The starting design was a 93-residue minibinder set against the MATH domain and coiled-coil domain-containing protein At3g58410-like from Macadamia integrifolia, or possibly one domain of it. All structures and binding effects here were computed, not measured.

Target: MTAGAISCNHIWKIEKFSELVKEFHSSEVFTAGDHKWRVNIWPKGNREEKGKSLSLFLELNDLTTLLPGRGVYVEAQLRVVDQVNGKHVERKFTVWFNDSIKTWGWGNFLSLNSLINQSKGYLVKDVCIIEAHLQLIGAIEKLGQKLE

Starting binder: MIEDARPNAEDGGRKIRILMRNEDGEEKTLSVRKDGDKRIIQYDDDEEKAYEINSVFVVPFGDLALKVRVRKNALILEYGDEVWLVKLYFRDQ

In silico complex, binder last:
């Protein structure tokens, strides 16, 4: 069953980046392991980072795994791709996603000054490329109780 | 009864350690690695043992027994009246 894959590299190509008008946008939902995920982006910053940075977060988008007593342990990397020089902005984390920790990321992922600097390669022909690499470690689920 | 059961990767992801804690605060571990069609499992500080996939074994855990059902990429843990599935995402060797 392909839903049991332990690693995933999801690529989110955001065209017409300058035309994004909502405060935040979400990628398509993707599957890694038996779990659903998506990436959320704030093109002009989240909370205290508004007007300062691009914010980027990985979200566990799987209501079944978010039930109490369940979770998934993941090593992950979020990346804004440098399409010109290969000097990507990368941030790695290892997180136990569960009903208390549904998202993880950085509000200050990449400064807006760097994002719009055409020599840096994060925007090419108004395209921004986001990558999420996930390496699953394990998942836990309480099944039923034997006596009830 | 198992309040916390959390897999952690060791040895580059070839070995997964599961920390378990019961309601009395006792902690035990299960460490699992693959060896062909067998699973090499160590309960806490006991000696490692080799288990066939689909086998079952029992170890003490506080005042109760912990029953462990061995699966290809998972363990099923039975403790008191609770049943837990722990999926193990081994990295290839």
């Amino acid at each position: 069953m392909t839903a049991g894959a332990i690693s995933c590299n999801h690529i989110w190509k955001i065209e017409k980046f300058s035309e994004l008008v909502k405060e935040f946008h979400s990628s398509e939902v993707f599957t890694a392991g038996d779990h659903k995920w998506r990436v959320n982006i704030w093109p002009k910053g989240n909370r205290e980072e508004k007007g300062k940075s691009l914010s980027l977060f990985l979200e566990l988008n799987d209501l079944t795994t978010l039930l109490p007593g369940r979770g998934v342990y993941v090593e992950a990397q979020l990346r804004v791709v440098d399409q010109v020089n290969g000097k990507h902005v990368e941030r790695k984390f290892t997180v136990w996603f569960n009903d208390s920790i549904k998202t993880w990321g950085w509000g200050n992922f990449l400064s807006l000054n760097s994002l719009i600097n055409q020599s840096k390669g994060y925007l090419v022909k108004d395209v921004c490329i986001i990558e999420a690499h996930l390496q699953l470690i394990g998942a836990i689920e309480k099944l039923g109780q034997k006596l009830e | 009864m198992i309040e916390d059961a959390r897999p952690n990767a060791e040895d580059g992801g070839r070995k997964i350690r599961i920390l378990m804690r019961n309601e009395d605060g006792e902690e035990k571990t299960l460490s699992v690695r693959k060896d062909g069609d067998k699973r090499i499992i160590q309960y806490d500080d006991d000696e490692e043992k080799a288990y066939e996939i689909n086998s079952v074994f029992v170890v003490p855990f506080g005042d109760l027994a912990l029953k462990v059902r061995v699966r290809k990429n998972a363990l099923i843990l039975e403790y008191g009246d609770e049943v837990w599935l722990v999926k193990l995402y081994f990295r290839d060797q």

The binder laid strand 9 and its flanking loops along the target's C-terminal strand. Backbone hydrogen bonds joined binder D81, V83, L85, K87 and Y89 to target K146, L143, E141, A139 and I137, respectively. Binder E82, K87 and R91 added salt bridges to target K142, D34 and E75. From strand 1, binder P7 rested against target W96, G138 and I140.

## Design 1: A9S and W84V

The binder was changed by A9S and W84V, with no net effect on predicted binding. On strand 1, serine kept alanine's contact with target I137. On strand 9, valine only grazed target I140 and K142, where tryptophan had packed. The large ring therefore seemed dispensable, although the starting design remained the running best.

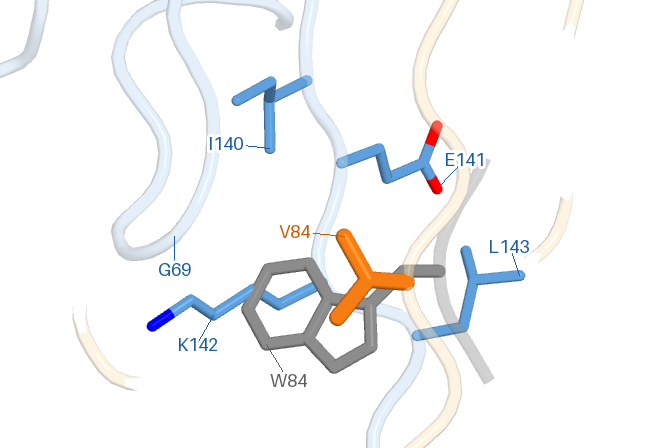
W84V near target I140 and K142, with the old side chain gray, the new one orange and target residues blue. Throughout, dashed lines are the polar contacts of just the one model drawn; the text goes by what most predictions agree on, which may be fewer bonds.

## Design 2: E82L and Y89F

Next came E82L and Y89F, and predicted affinity worsened. Leucine removed the charge that had paired with target K142. Phenylalanine removed the hydroxyl from a loop tyrosine lying against target I6 and L136 through G138. The complex could not be modelled reliably, so the new contacts were unknown.

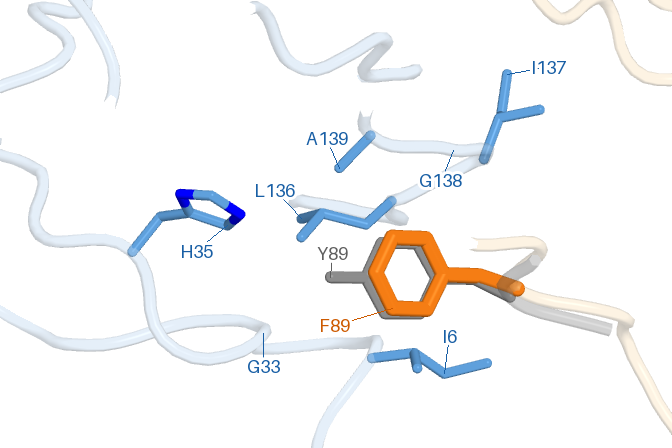
Y89F among target I6, L136, I137 and G138.

## Design 3: E78S, L85T and Y89F

Consider E78S, L85T and Y89F, which hurt predicted binding badly. Binder E78, on strand 8, had no persistent target contact, but L85 had lain against target L143. Smaller, more polar threonine may have suited that hydrophobic neighbor poorly, though the placement was too uncertain to tell.

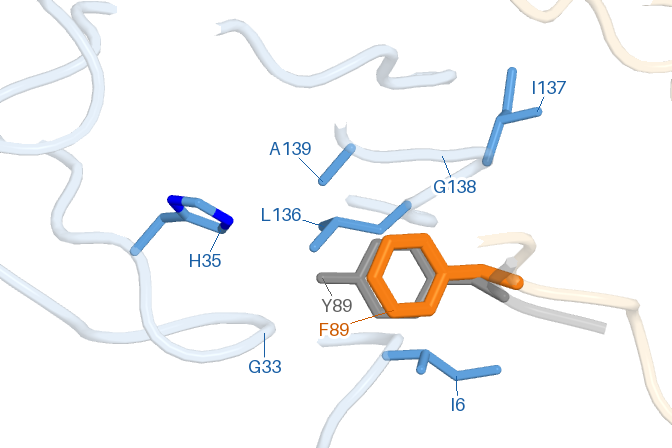
Y89F with target I6, G33, H35 and I137.

## Design 4: Y89H and R91K

As far as predicted binding went, Y89H with R91K was detrimental. Histidine offered a smaller, more polar ring to the hydrophobic patch around target I6. Lysine kept the charge, but not the guanidinium group, that had engaged target E75. No dependable pose emerged to test either explanation.

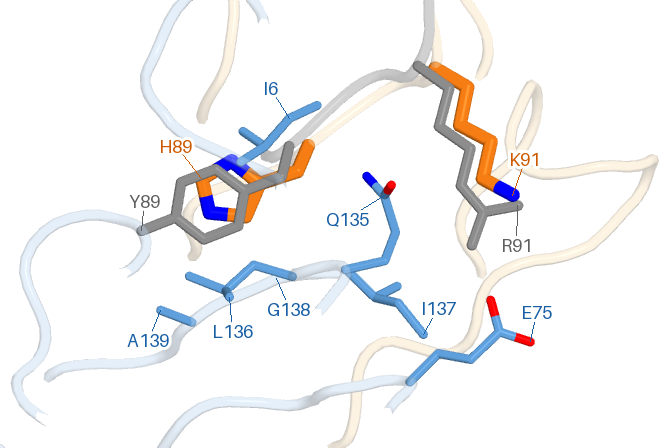
Y89H and R91K near target I6, E75, Q135 and I137.

## Design 5: E78M and V86A

With E78M and V86A introduced, predicted affinity rose. Neither residue at binder position 78 held a lasting contact. On strand 9, alanine only brushed target I140, where valine had packed, while binder A5 gained contact with target I140 and binder P7 with target Y73. The smaller side chain may have let strand 1 settle closer. This became the running best, carrying both mutations forward.

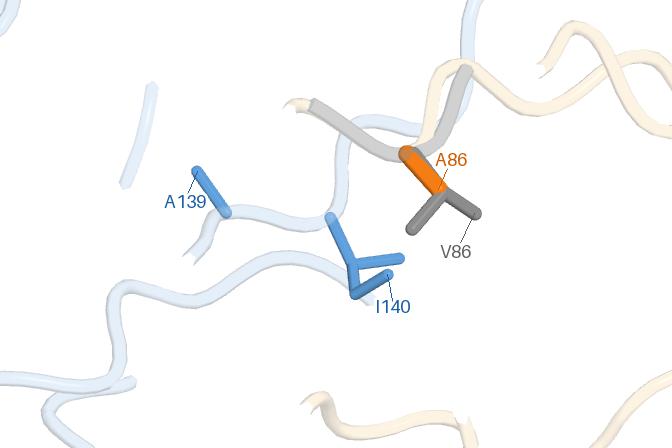
V86A beside target A139 and I140.

## Design 6: W84N, L88M and F90I

Changing the binder by W84N, L88M and F90I impaired predicted binding. Tryptophan had covered target G69 and I140 through K142, whereas asparagine engaged only E141, with a hydrogen bond. The other two positions stayed marginal. Binder A5 and P7 lost target I140, and binder E82 lost its salt bridge, perhaps outweighing the new backbone bonds formed elsewhere.

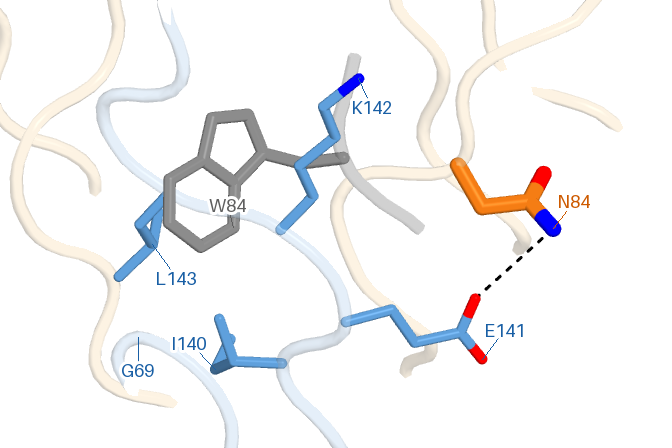
W84N near target G69, I140, E141 and K142.

## Design 7: D81E and K87H

For D81E and K87H, computed affinity worsened. In the loop, glutamate lost aspartate's backbone bond to target K146. On strand 9, histidine kept the backbone bond to target A139 but replaced lysine's salt bridge to target E141 with a hydrogen bond. Mostly uncharged histidine was plausibly a weaker partner for this acid.

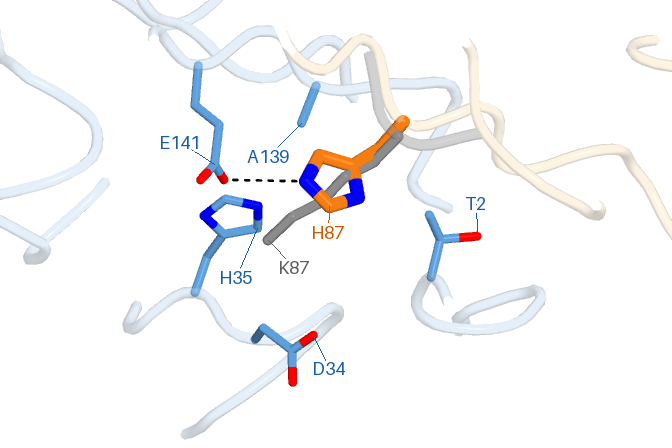
K87H near target D34, A139 and E141.

## Design 8: I16V and D92Y

Take I16V and D92Y, which hurt predicted binding. On strand 2, isoleucine and valine alike only skimmed target I137, and loop position 92 had no consistent partner with either side chain. The contacts did not explain the decline.

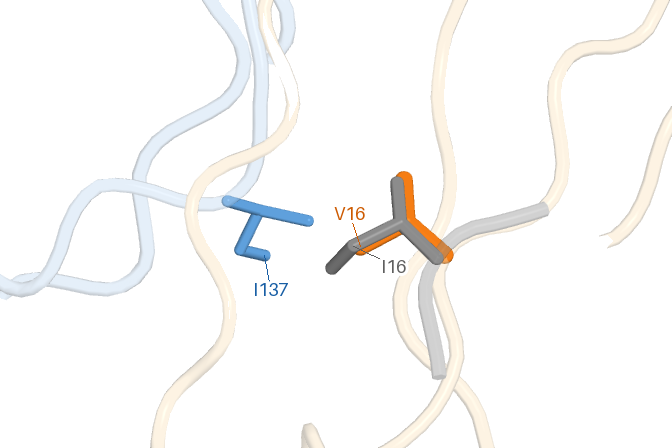
I16V beside target I137.

## Design 9: L88M and R91Y

In terms of modelled binding, L88M with R91Y was detrimental. Binder position 88 remained at the fringe of target I137. Tyrosine at 91 traded the salt bridge to target E75 for a hydrogen bond and leaned on target Q135. The lost charge pair might have mattered, but it was not tested alone.

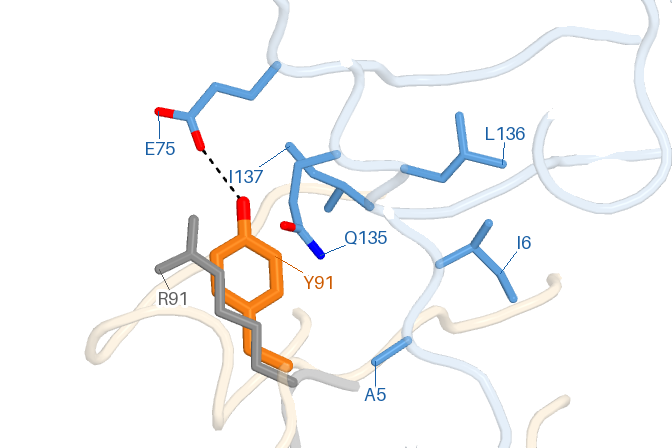
R91Y near target E75 and Q135.

## Design 10: A9V, K72A and W84R

Once A9V, K72A and W84R were introduced, expected affinity fell. Binder V9 still met target I137, and loop position 72 stayed clear of the target. Arginine made only glancing contact with the surface tryptophan had covered. Since design 1 had tolerated valine at 84, polarity beside target I140, or positive charge near target K142, seemed a likelier problem than lost bulk.

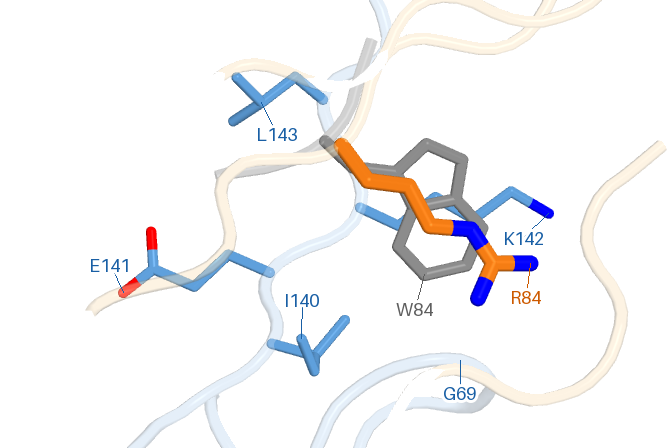
W84R near target G69, I140 and K142.

## Design 11: P7G and R71V

The binder received P7G and R71V, and predicted binding was impaired. Proline had nestled against target Y73, W96, G138 and I140. Glycine, with no side chain, left that patch largely bare and may have loosened strand 1. On strand 7, valine lost arginine's faint contact with target M1, and elsewhere binder K87 lost its salt bridge to target E141.

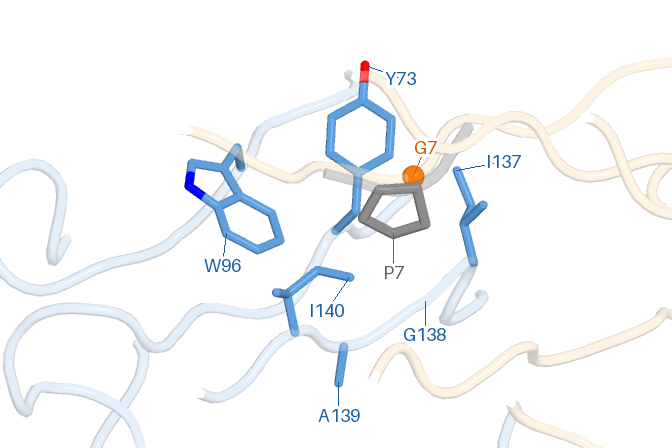
P7G among target Y73, W96, G138 and I140.

## Design 12: P7K and R91F

Next were P7K and R91F, and predicted affinity was roughly maintained. The binder shifted, with lysine lying against target Y73 and I137, and phenylalanine giving up the salt bridge to target E75. Binder I2 reached target I140 and binder Y89 reached target A139, which may have offset the losses. Design 5 remained the running best.

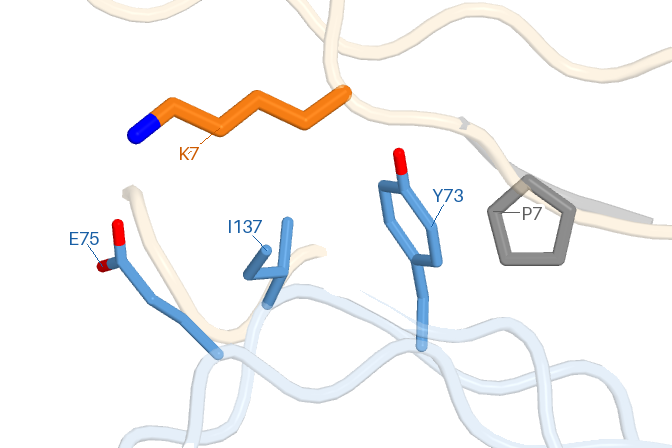
P7K near target Y73, E75 and I137, with the old binder laid onto the new pose.

## Design 13: E82H and Y89W

Now consider E82H and Y89W, which weakened modelled binding. Histidine reduced the salt bridge with target K142 to a hydrogen bond. Tryptophan spread onto target G33 and A139 but lost tyrosine's hydrogen bond to the G33 backbone. Broader contact apparently did not make up for the altered polar interactions.

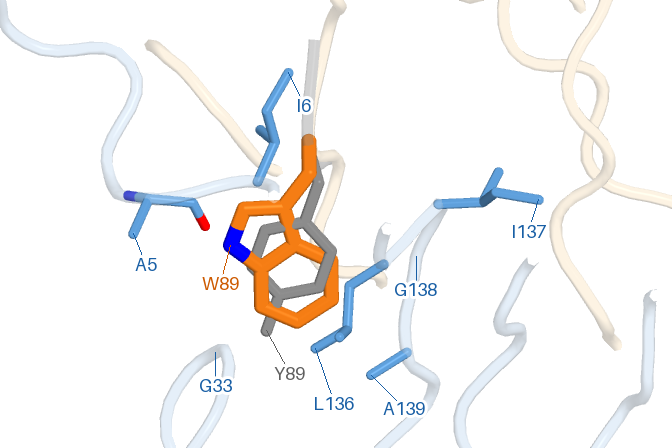
Y89W near target I6, G33, I137 and A139.

## Design 14: P7I, R17S and M78E

For predicted binding, the combination of P7I, R17S and M78E was strongly beneficial. Isoleucine kept proline's partners and added target A139, its branched hydrocarbon plausibly fitting this nonpolar patch better. Position 17, on strand 2, stayed off the target. The restored glutamate at 78 now formed a salt bridge with target K146, while binder N73 met target T2 and binder F90 made a backbone bond to target A5. No mutation could be credited alone, and all three passed into the new running best.

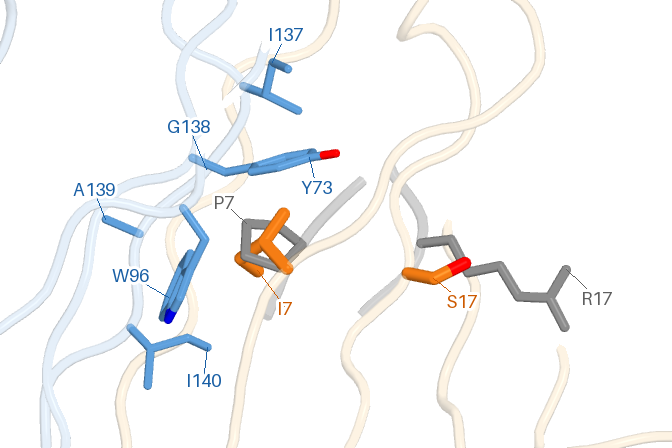
P7I and R17S, with target Y73, W96, A139 and I140.

## Design 15: N8T and K87R

With N8T and K87R introduced, predicted affinity held about steady. Position 8, on strand 1, still only brushed target Y73. Arginine preserved lysine's salt bridges to target D34 and E141, suggesting that either cation could serve, although the contacts of binder N73 and F90 lapsed. The running best was unchanged.

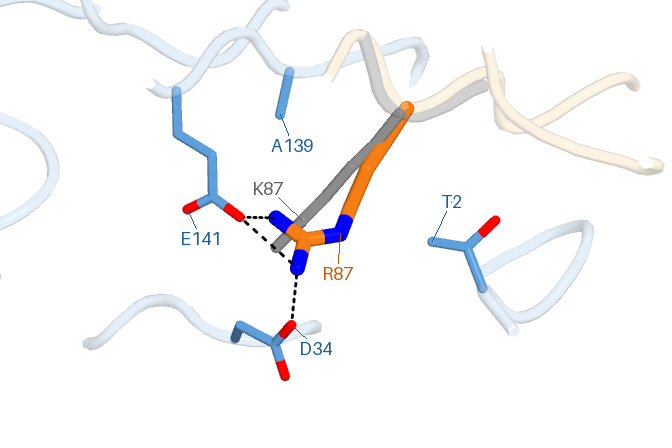
K87R near target D34, A139 and E141.

## Design 16: I16M, K87R and Y89L

The binder was altered by I16M, K87R and Y89L, and severe impairment of binding was predicted. Methionine made firmer contact with target I137, but arginine bridged only to target D34, and leucine lost tyrosine's contacts with target T2 and G138. Because design 15 had tolerated K87R, the missing aromatic ring was a reasonable suspect, though I16M could not be excluded.

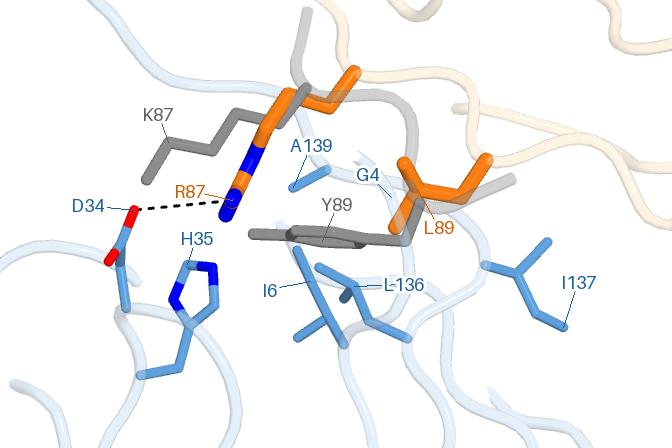
K87R and Y89L near target I6, D34, I137 and A139.

## Design 17: E78D and K87I

For E78D and K87I, computed affinity declined. The shorter aspartate still touched target K146 but formed no salt bridge. Isoleucine kept the backbone bond to target A139 yet could not pair with target D34 or E141. Losing charge pairs at both sites probably accounted for the result.

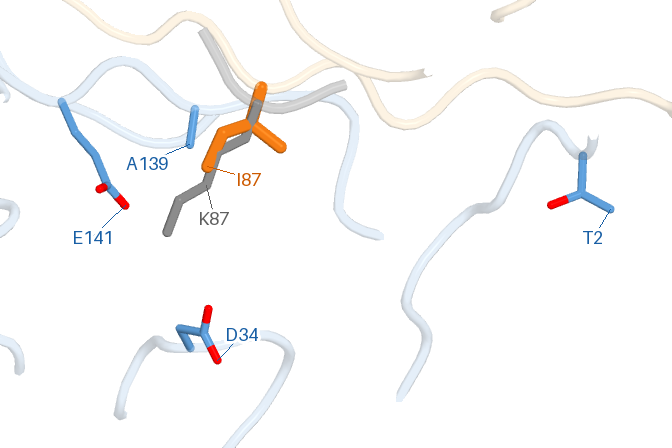
K87I near target D34, A139 and E141.

## Design 18: I7M and K87R

Turn to I7M and K87R, which hurt predicted binding. Methionine kept most of isoleucine's partners but lost target A139. Arginine held both salt bridges, while binder N73 left target T2. Given design 15, the more flexible, unbranched methionine was the likelier cause.

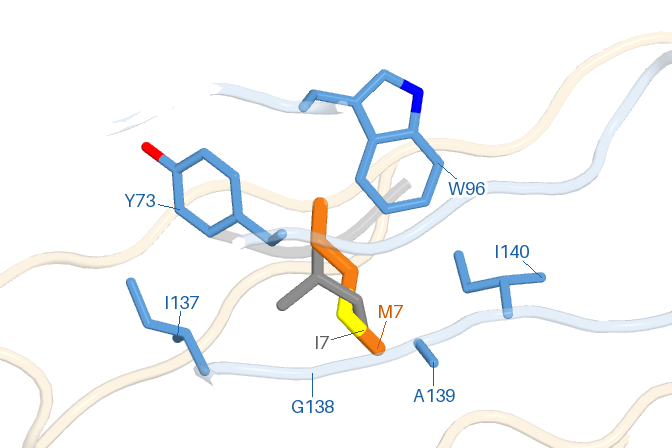
I7M among target Y73, W96, A139 and I140.

## What the target wanted

Design 14 was the best overall, with a confidently modelled interface and far better predicted binding than the start. It differed by P7I, R17S and V86A.

Final binder: MIEDARINAEDGGRKISILMRNEDGEEKTLSVRKDGDKRIIQYDDDEEKAYEINSVFVVPFGDLALKVRVRKNALILEYGDEVWLAKLYFRDQ

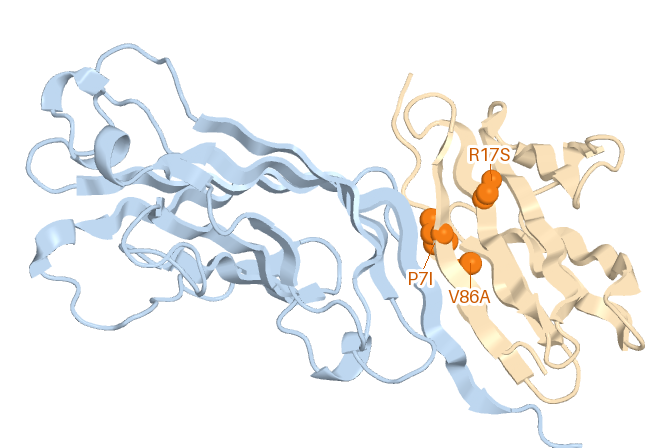
The final complex, with the target pale blue, the binder pale orange and side chains that differ from the start as orange spheres.

The predictions favored a binder strand paired with the target's I137 to K146 stretch, supported by hydrophobic side chains. They preferred isoleucine at binder position 7, against target Y73, W96 and I140, and tyrosine at 89, against target I6 and I137. Both improved designs had a small alanine at 86 and kept leucine at 85. Position 84 accepted tryptophan or valine.

Around this core, the predictions favored complementary charges: lysine or arginine at binder position 87 for target D34 and E141, and glutamates at binder positions 78 and 82 for target K146 and K142. Binder R91 paired with target E75 but was replaceable in one shifted pose.

Since mutations always came in groups, the warnings were tentative. The predictions argued against replacing binder Y89, removing the charge at 82 or 87, placing asparagine or arginine at 84, and putting glycine or methionine at 7.